# Reshaping a nanobody against a Nocardioides protein

The starting design is a nanobody that lies along a helical stretch of an unannotated protein from Nocardioides psychrotolerans. The target sequence may be just one domain of that protein.

Target: MRFVIFVIDSDTNTGGPGEMAAIDAFNDKLRANGHWVMAFGMQKPGADSIQSPDEFYSGQWIIEAEDLDTAQALAAEGSKACNRRVELRAFL

Starting design: QVQLQESGGGLVQAGGSLRLSCAVSGILVSENNMYWYRQAPGKQRELVAIIFDDGDTLYADSAKGRFTISRDNTKNTVYLQMDNLKPEDTAVYYCNALIGPLMYWGQGTQVTVSS

Numbering runs sequentially along each chain, without an antibody scheme. Every structure and binding outcome here comes from a model, and none is measured.

At one end of the stretch, the binder's framework residues Tyr37, Arg45 and Trp105 gather around target Asp69, while binder Leu47 meets target Gln72. In the middle, Asn33 and Tyr35 of CDR1 hydrogen-bond to target Glu77. At the other end, CDR2 rests Ile50 and Phe52 against target Ala76 and pairs Asp54 and Asp56 with target Lys80. CDR3 reaches target Thr70, Leu74 and the target's own Asn33.

Each trial alters the current lead, the best design so far, and is compared with it.

## CDR1 and the tip of CDR3

Trial 1 changes binder Asn33 to Lys and Tyr35 to Arg, and the variant shows a large predicted loss in affinity. Both original residues hydrogen-bond to target Glu77, and Tyr35 also lies against target Ala73. Positive charges might seem good partners for a glutamate, yet the model finds no convincing way to dock this variant. The two changes cannot be judged separately.

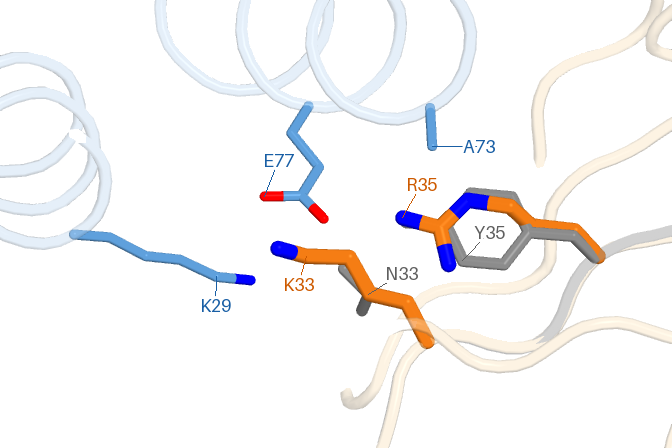
Asn33 to Lys and Tyr35 to Arg, laid onto the earlier pose, with old side chains in gray, new ones in orange, and target Lys29, Ala73 and Glu77 in blue. Only one of the repeated predictions is pictured each time, with dashes for its possible hydrogen bonds; some don't hold up in repeat predictions, and the text doesn't count them.

Trial 2 changes binder Gly100 to Leu, and predicted binding strength shrinks sharply. The glycine only brushes target Asn33 and His35, and with leucine no reliable pose emerges. The loop may need glycine's backbone freedom, or there may be no room for a large side chain.

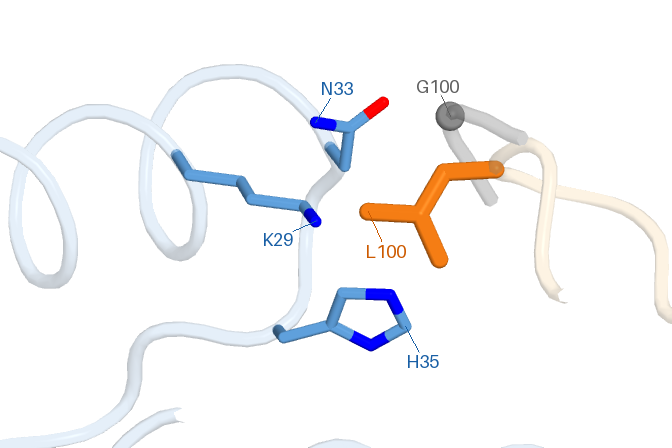
Gly100 to Leu beside target Lys29, Asn33 and His35.

Trial 3 changes binder Pro101 to Ser, and the modelled interaction gains strength over the current lead. Proline sits against target Asn33, whereas serine only grazes that residue and target His35. Elsewhere, binder Leu98 gains packing on target Thr70, and binder Asn33 loses its hydrogen bond to Glu77. Removing proline's rigid ring may let CDR3 settle more comfortably. This variant becomes the current lead.

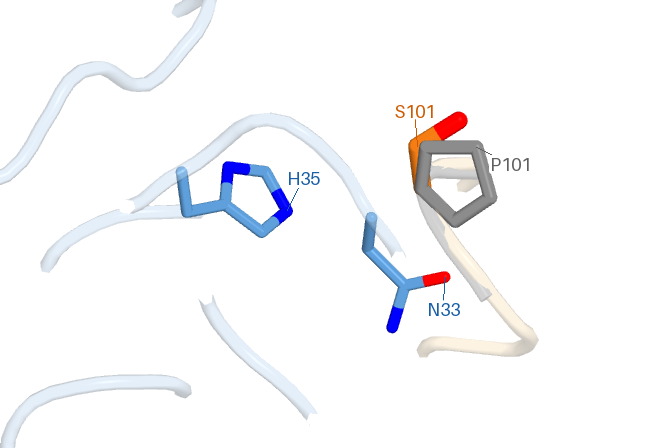
Pro101 to Ser beside target Asn33 and His35.

Trial 4 changes binder Tyr35 to Trp, and predicted binding is weaker than for the current lead. Tryptophan lies against target Ala73 and Glu77 but lacks tyrosine's hydrogen bond to the glutamate. Binder Asn33 regains its own bond, while Leu47 loses its hold on target Gln72 and Leu58 comes off target Lys80. The larger ring probably disturbs the fit on both sides.

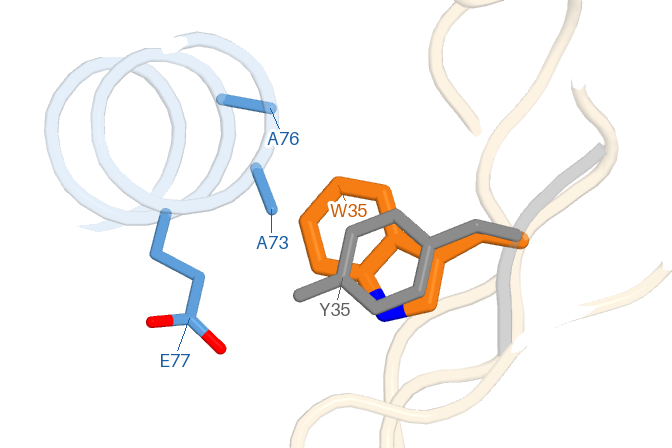
Tyr35 to Trp beside target Ala73, Ala76 and Glu77.

## CDR2 around target Lys80

Trial 5 changes binder Asp54 to Arg and Leu58 to Lys, which produces much weaker predicted binding. Asp54 forms a salt bridge with target Lys80, and Leu58 rests against the same lysine. The variant has no dependable pose. Two new positive charges beside Lys80 plausibly repel it, though neither change is tested alone.

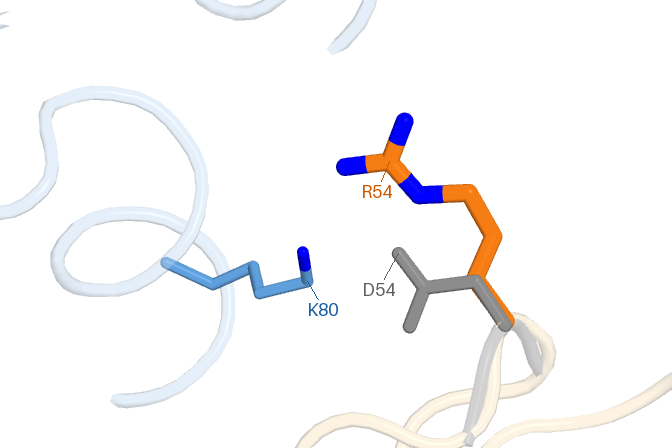
Asp54 to Arg, laid onto the earlier pose, beside target Lys80.

Trial 6 changes binder Phe52 to Gln, and the result is a large loss in computed affinity. The phenyl ring covers target Ala76, Glu77 and Lys80, while glutamine hardly reaches the latter two. Binder Ile50 leaves Ala76, and both salt bridges to Lys80 disappear. A new salt bridge from binder Asp53 to target Lys29 and a restored bond from binder Asn33 to Glu77 do not compensate. The ring appears to position the surrounding loop as well as supplying contact.

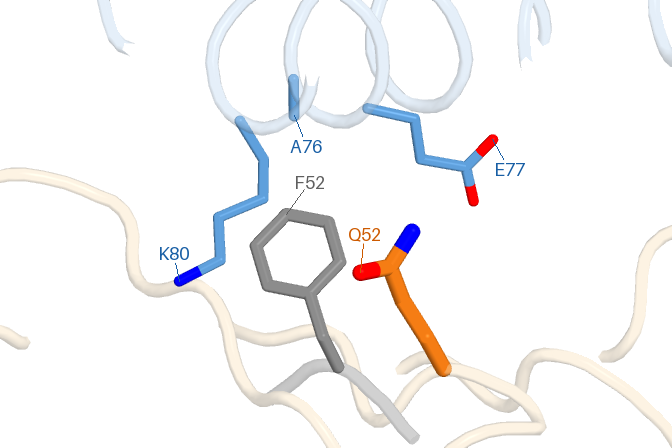
Phe52 to Gln beside target Ala76, Glu77 and Lys80.

Trial 7 changes binder Phe52 to Glu and Gly100 to Phe, and the modelled strength of binding drops steeply. No trustworthy pose remains to compare with the ring's packing or the glycine's light touch. Glutamate would put a negative charge near target Glu77, and phenylalanine adds bulk where leucine already fared poorly. Either could be responsible.

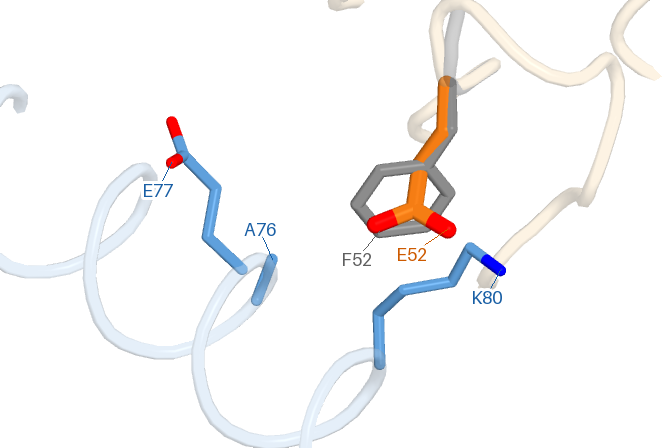
Phe52 to Glu, laid onto the earlier pose, beside target Ala76, Glu77 and Lys80.

## The patch at target Thr70 and Leu74

Trial 8 changes binder Leu98 to Val, and the predicted interaction loses strength against the current lead. Leucine nestles against target Thr70 and Leu74, but the shorter valine makes no lasting contact. Binder Tyr35 also loses its bond to Glu77, although Leu58 picks up target Ser79. Being hydrophobic seems insufficient here without leucine's reach.

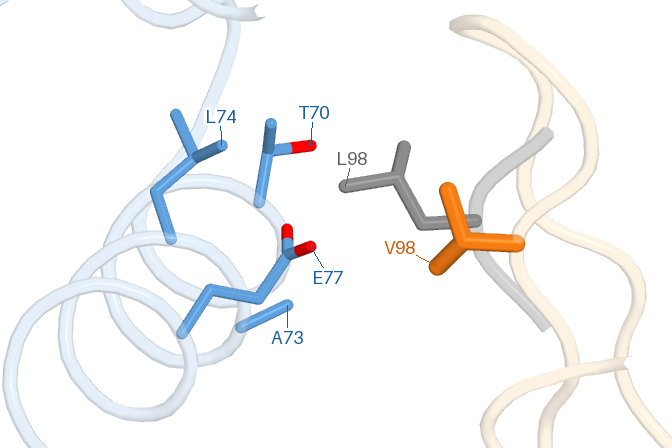
Leu98 to Val beside target Thr70, Ala73, Leu74 and Glu77.

Trial 9 changes binder Tyr35 to Trp and Leu98 to Asn, and computed binding strength is far lower than for the current lead. The original pair covers target Thr70, Ala73, Leu74 and Glu77, and the variant cannot be placed with confidence. Trp35 alone costs less, which suggests that a short, polar residue facing Leu74 adds to the damage.

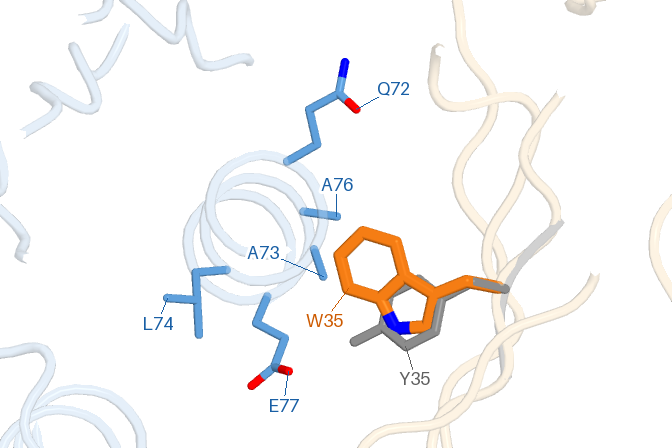
Tyr35 to Trp, laid onto the earlier pose, beside target Gln72, Ala73, Leu74, Ala76 and Glu77.

## The helix face from target Ala73 to Lys80

Trial 10 changes binder Leu58 to Ile, which leaves predicted binding essentially unaltered. Isoleucine keeps the contact with target Lys80 and adds Ser79, while binder Leu98 slips off target Leu74. A nonpolar side chain of the same size seems to serve equally well. The current lead keeps Leu58.

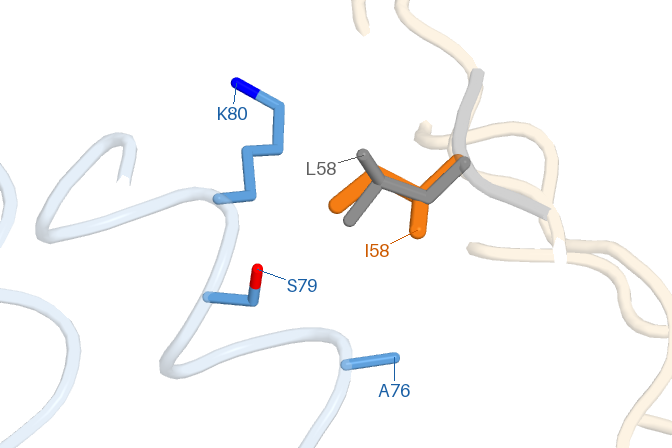
Leu58 to Ile beside target Ala76, Ser79 and Lys80.

Trial 11 changes binder Phe52 to Tyr and Leu58 to Ile, and the model reports a large loss in affinity. Tyrosine hydrogen-bonds to the backbone of target Ala76 and stays against Lys80, but gives up phenylalanine's packing on Ala76 and Glu77. Ile58 now has no stable contact. Since isoleucine alone is tolerated, suspicion falls on the tyrosine or on the pairing.

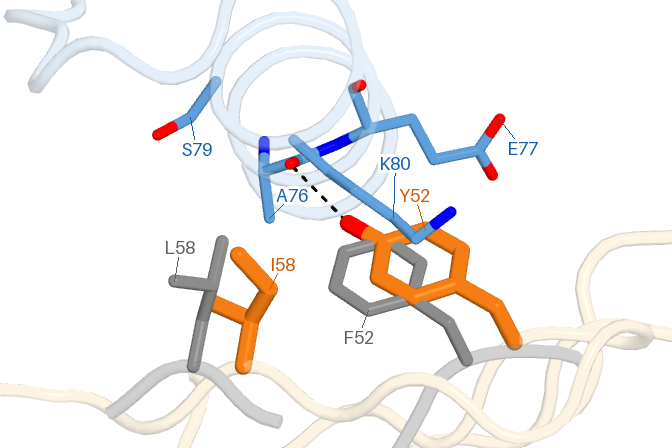
Phe52 to Tyr and Leu58 to Ile beside target Ala76, Glu77, Ser79 and Lys80.

Trial 12 changes binder Tyr35 to His and Phe52 to Tyr, and the expected strength of binding falls. The histidine scarcely touches target Ala73 and makes no bond to Glu77, while Tyr52 again bonds to the Ala76 backbone. The pose shifts, with binder Leu47 leaving target Gln72 and Leu58 leaving Lys80. Histidine may be too short to stand in for tyrosine, but its share of the loss is uncertain.

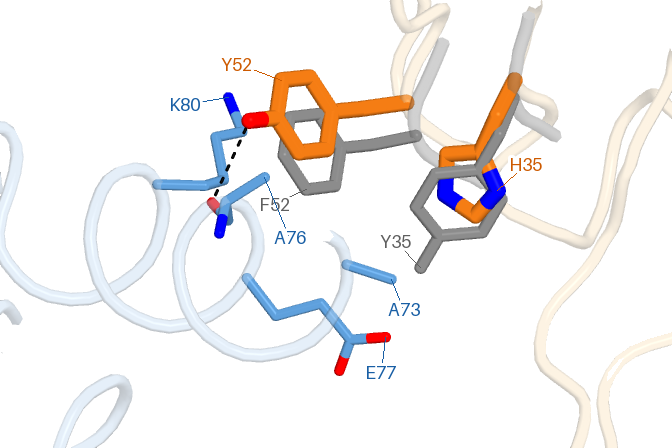
Tyr35 to His and Phe52 to Tyr beside target Ala73, Ala76, Glu77 and Lys80.

Trial 13 changes only binder Phe52 to Tyr, and the modelled interaction is weaker than that of the current lead. The same backbone hydrogen bond replaces packing on target Ala76 and Glu77, and binder Leu58 loses Lys80. The added hydroxyl is therefore unfavorable by itself, perhaps because satisfying it pulls the ring out of place. Its predicted cost is greater alongside Ile58, so a change that is neutral alone need not stay neutral in combination.

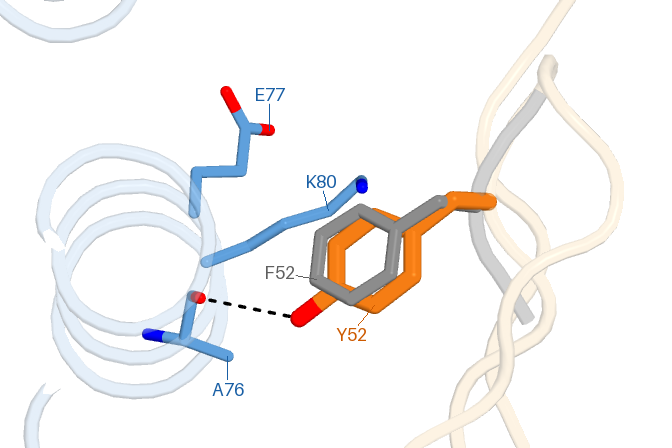
Phe52 to Tyr beside target Ala76, Glu77 and Lys80.

Trial 14 changes binder Leu58 to Val, and binding is predicted to be weaker than for the current lead. Valine no longer rests on target Lys80 and only skims Ala76. Isoleucine shares its branching but has one more carbon and is tolerated alone, so length is the likely problem.

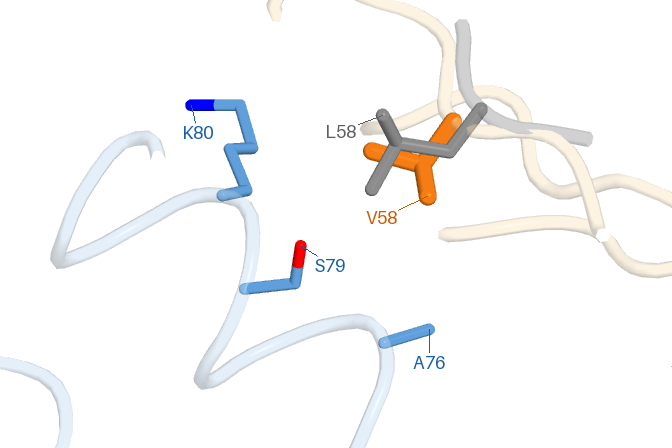
Leu58 to Val beside target Ala76, Ser79 and Lys80.

## Contacts across the CDRs

Trial 15 changes binder Leu58 to Ile and Ser101 to Met, which produces weaker computed binding. Ile58 preserves the contact with target Lys80, and methionine presses against target Asn33 where serine only grazes it. With Ile58 neutral alone, methionine is the likelier cause, though the pairing could matter. As with proline, closer packing at position 101 comes with no predicted benefit.

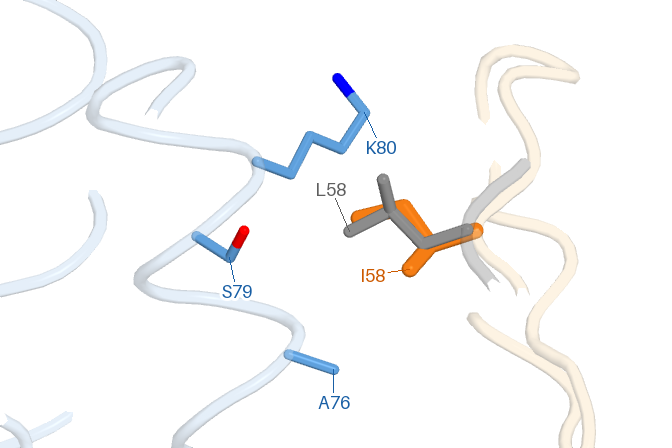
Leu58 to Ile beside target Ala76, Ser79 and Lys80.

Trial 16 changes binder Ile50 to Val and Ser101 to Asp, and the variant shows a predicted gain in affinity. Valine touches target Ala76 more lightly than isoleucine does, and aspartate, like serine, only brushes target Asn33 and His35. These contacts do not explain the gain, and neither change can be credited alone. Both pass into the current lead.

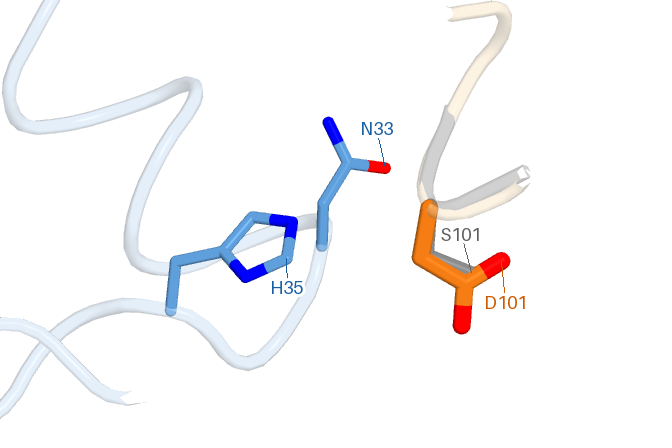
Ser101 to Asp beside target Asn33 and His35.

Trial 17 changes binder Tyr35 to Lys, and predicted binding strength shrinks greatly. Tyrosine lies on target Ala73 and bonds to Glu77, whereas the lysine variant has no credible pose. A flexible chain with a complementary charge apparently cannot replace a flat ring with a well-placed hydroxyl.

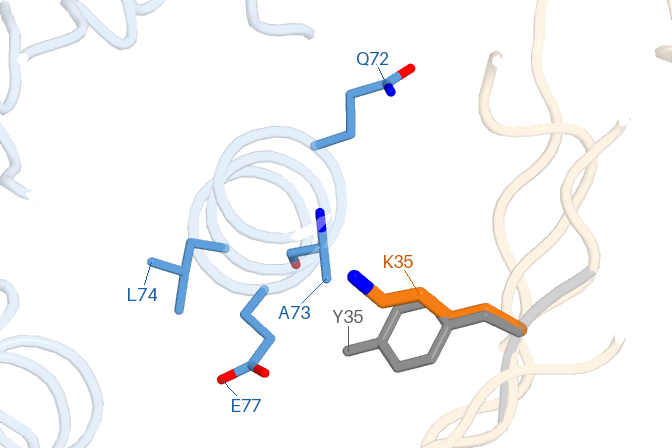
Tyr35 to Lys, laid onto the earlier pose, beside target Gln72, Ala73, Leu74 and Glu77.

## What this target wants from a binder

The best design overall comes from trial 16. It differs from the start by Ile50 to Val and Pro101 to Asp, the latter by way of serine. Its predicted binding is far stronger than the starting design's, and the modelled interface is moderately confident.

Final design: QVQLQESGGGLVQAGGSLRLSCAVSGILVSENNMYWYRQAPGKQRELVAVIFDDGDTLYADSAKGRFTISRDNTKNTVYLQMDNLKPEDTAVYYCNALIGDLMYWGQGTQVTVSS

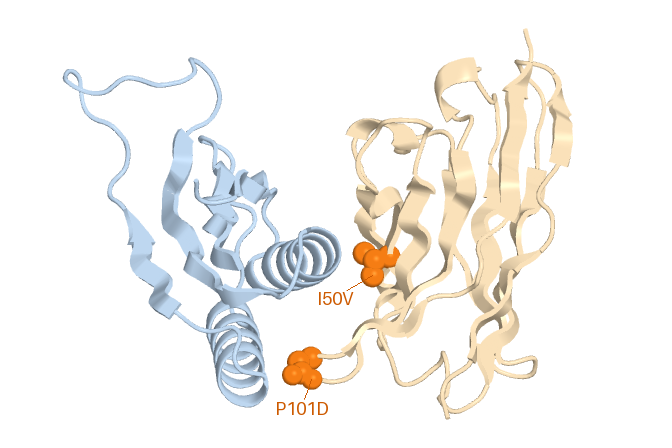
The final complex, with the target in pale blue, the binder in pale orange, and side chains that differ from the start as orange spheres.

The predictions favor two particular aromatic residues on the binder: Tyr35, which covers target Ala73 and bonds to Glu77, and Phe52, which spans target Ala76, Glu77 and Lys80. Every variant that replaces either fares worse, even with a close relative. They also favor nonpolar side chains with enough reach, namely Leu98 against target Thr70 and Leu74, and leucine or isoleucine at binder position 58 against target Ser79 and Lys80.

Binder Asp54 and Asp56 supply the negative charge that suits target Lys80. Around target Leu68, Asp69, Thr70 and Gln72, binder Tyr37, Gln44, Arg45, Leu47, Met103 and Trp105 provide packing, hydrogen bonds and a salt bridge, although no trial tests them.

At the CDR3 tip, the predictions favor glycine at position 100 and a small polar residue at 101, with aspartate supported only alongside Val50. They argue against bulk at that tip, shorter side chains at binder positions 58 and 98, and trading the binder's existing contacts with Glu77 or Lys80 for positive charges.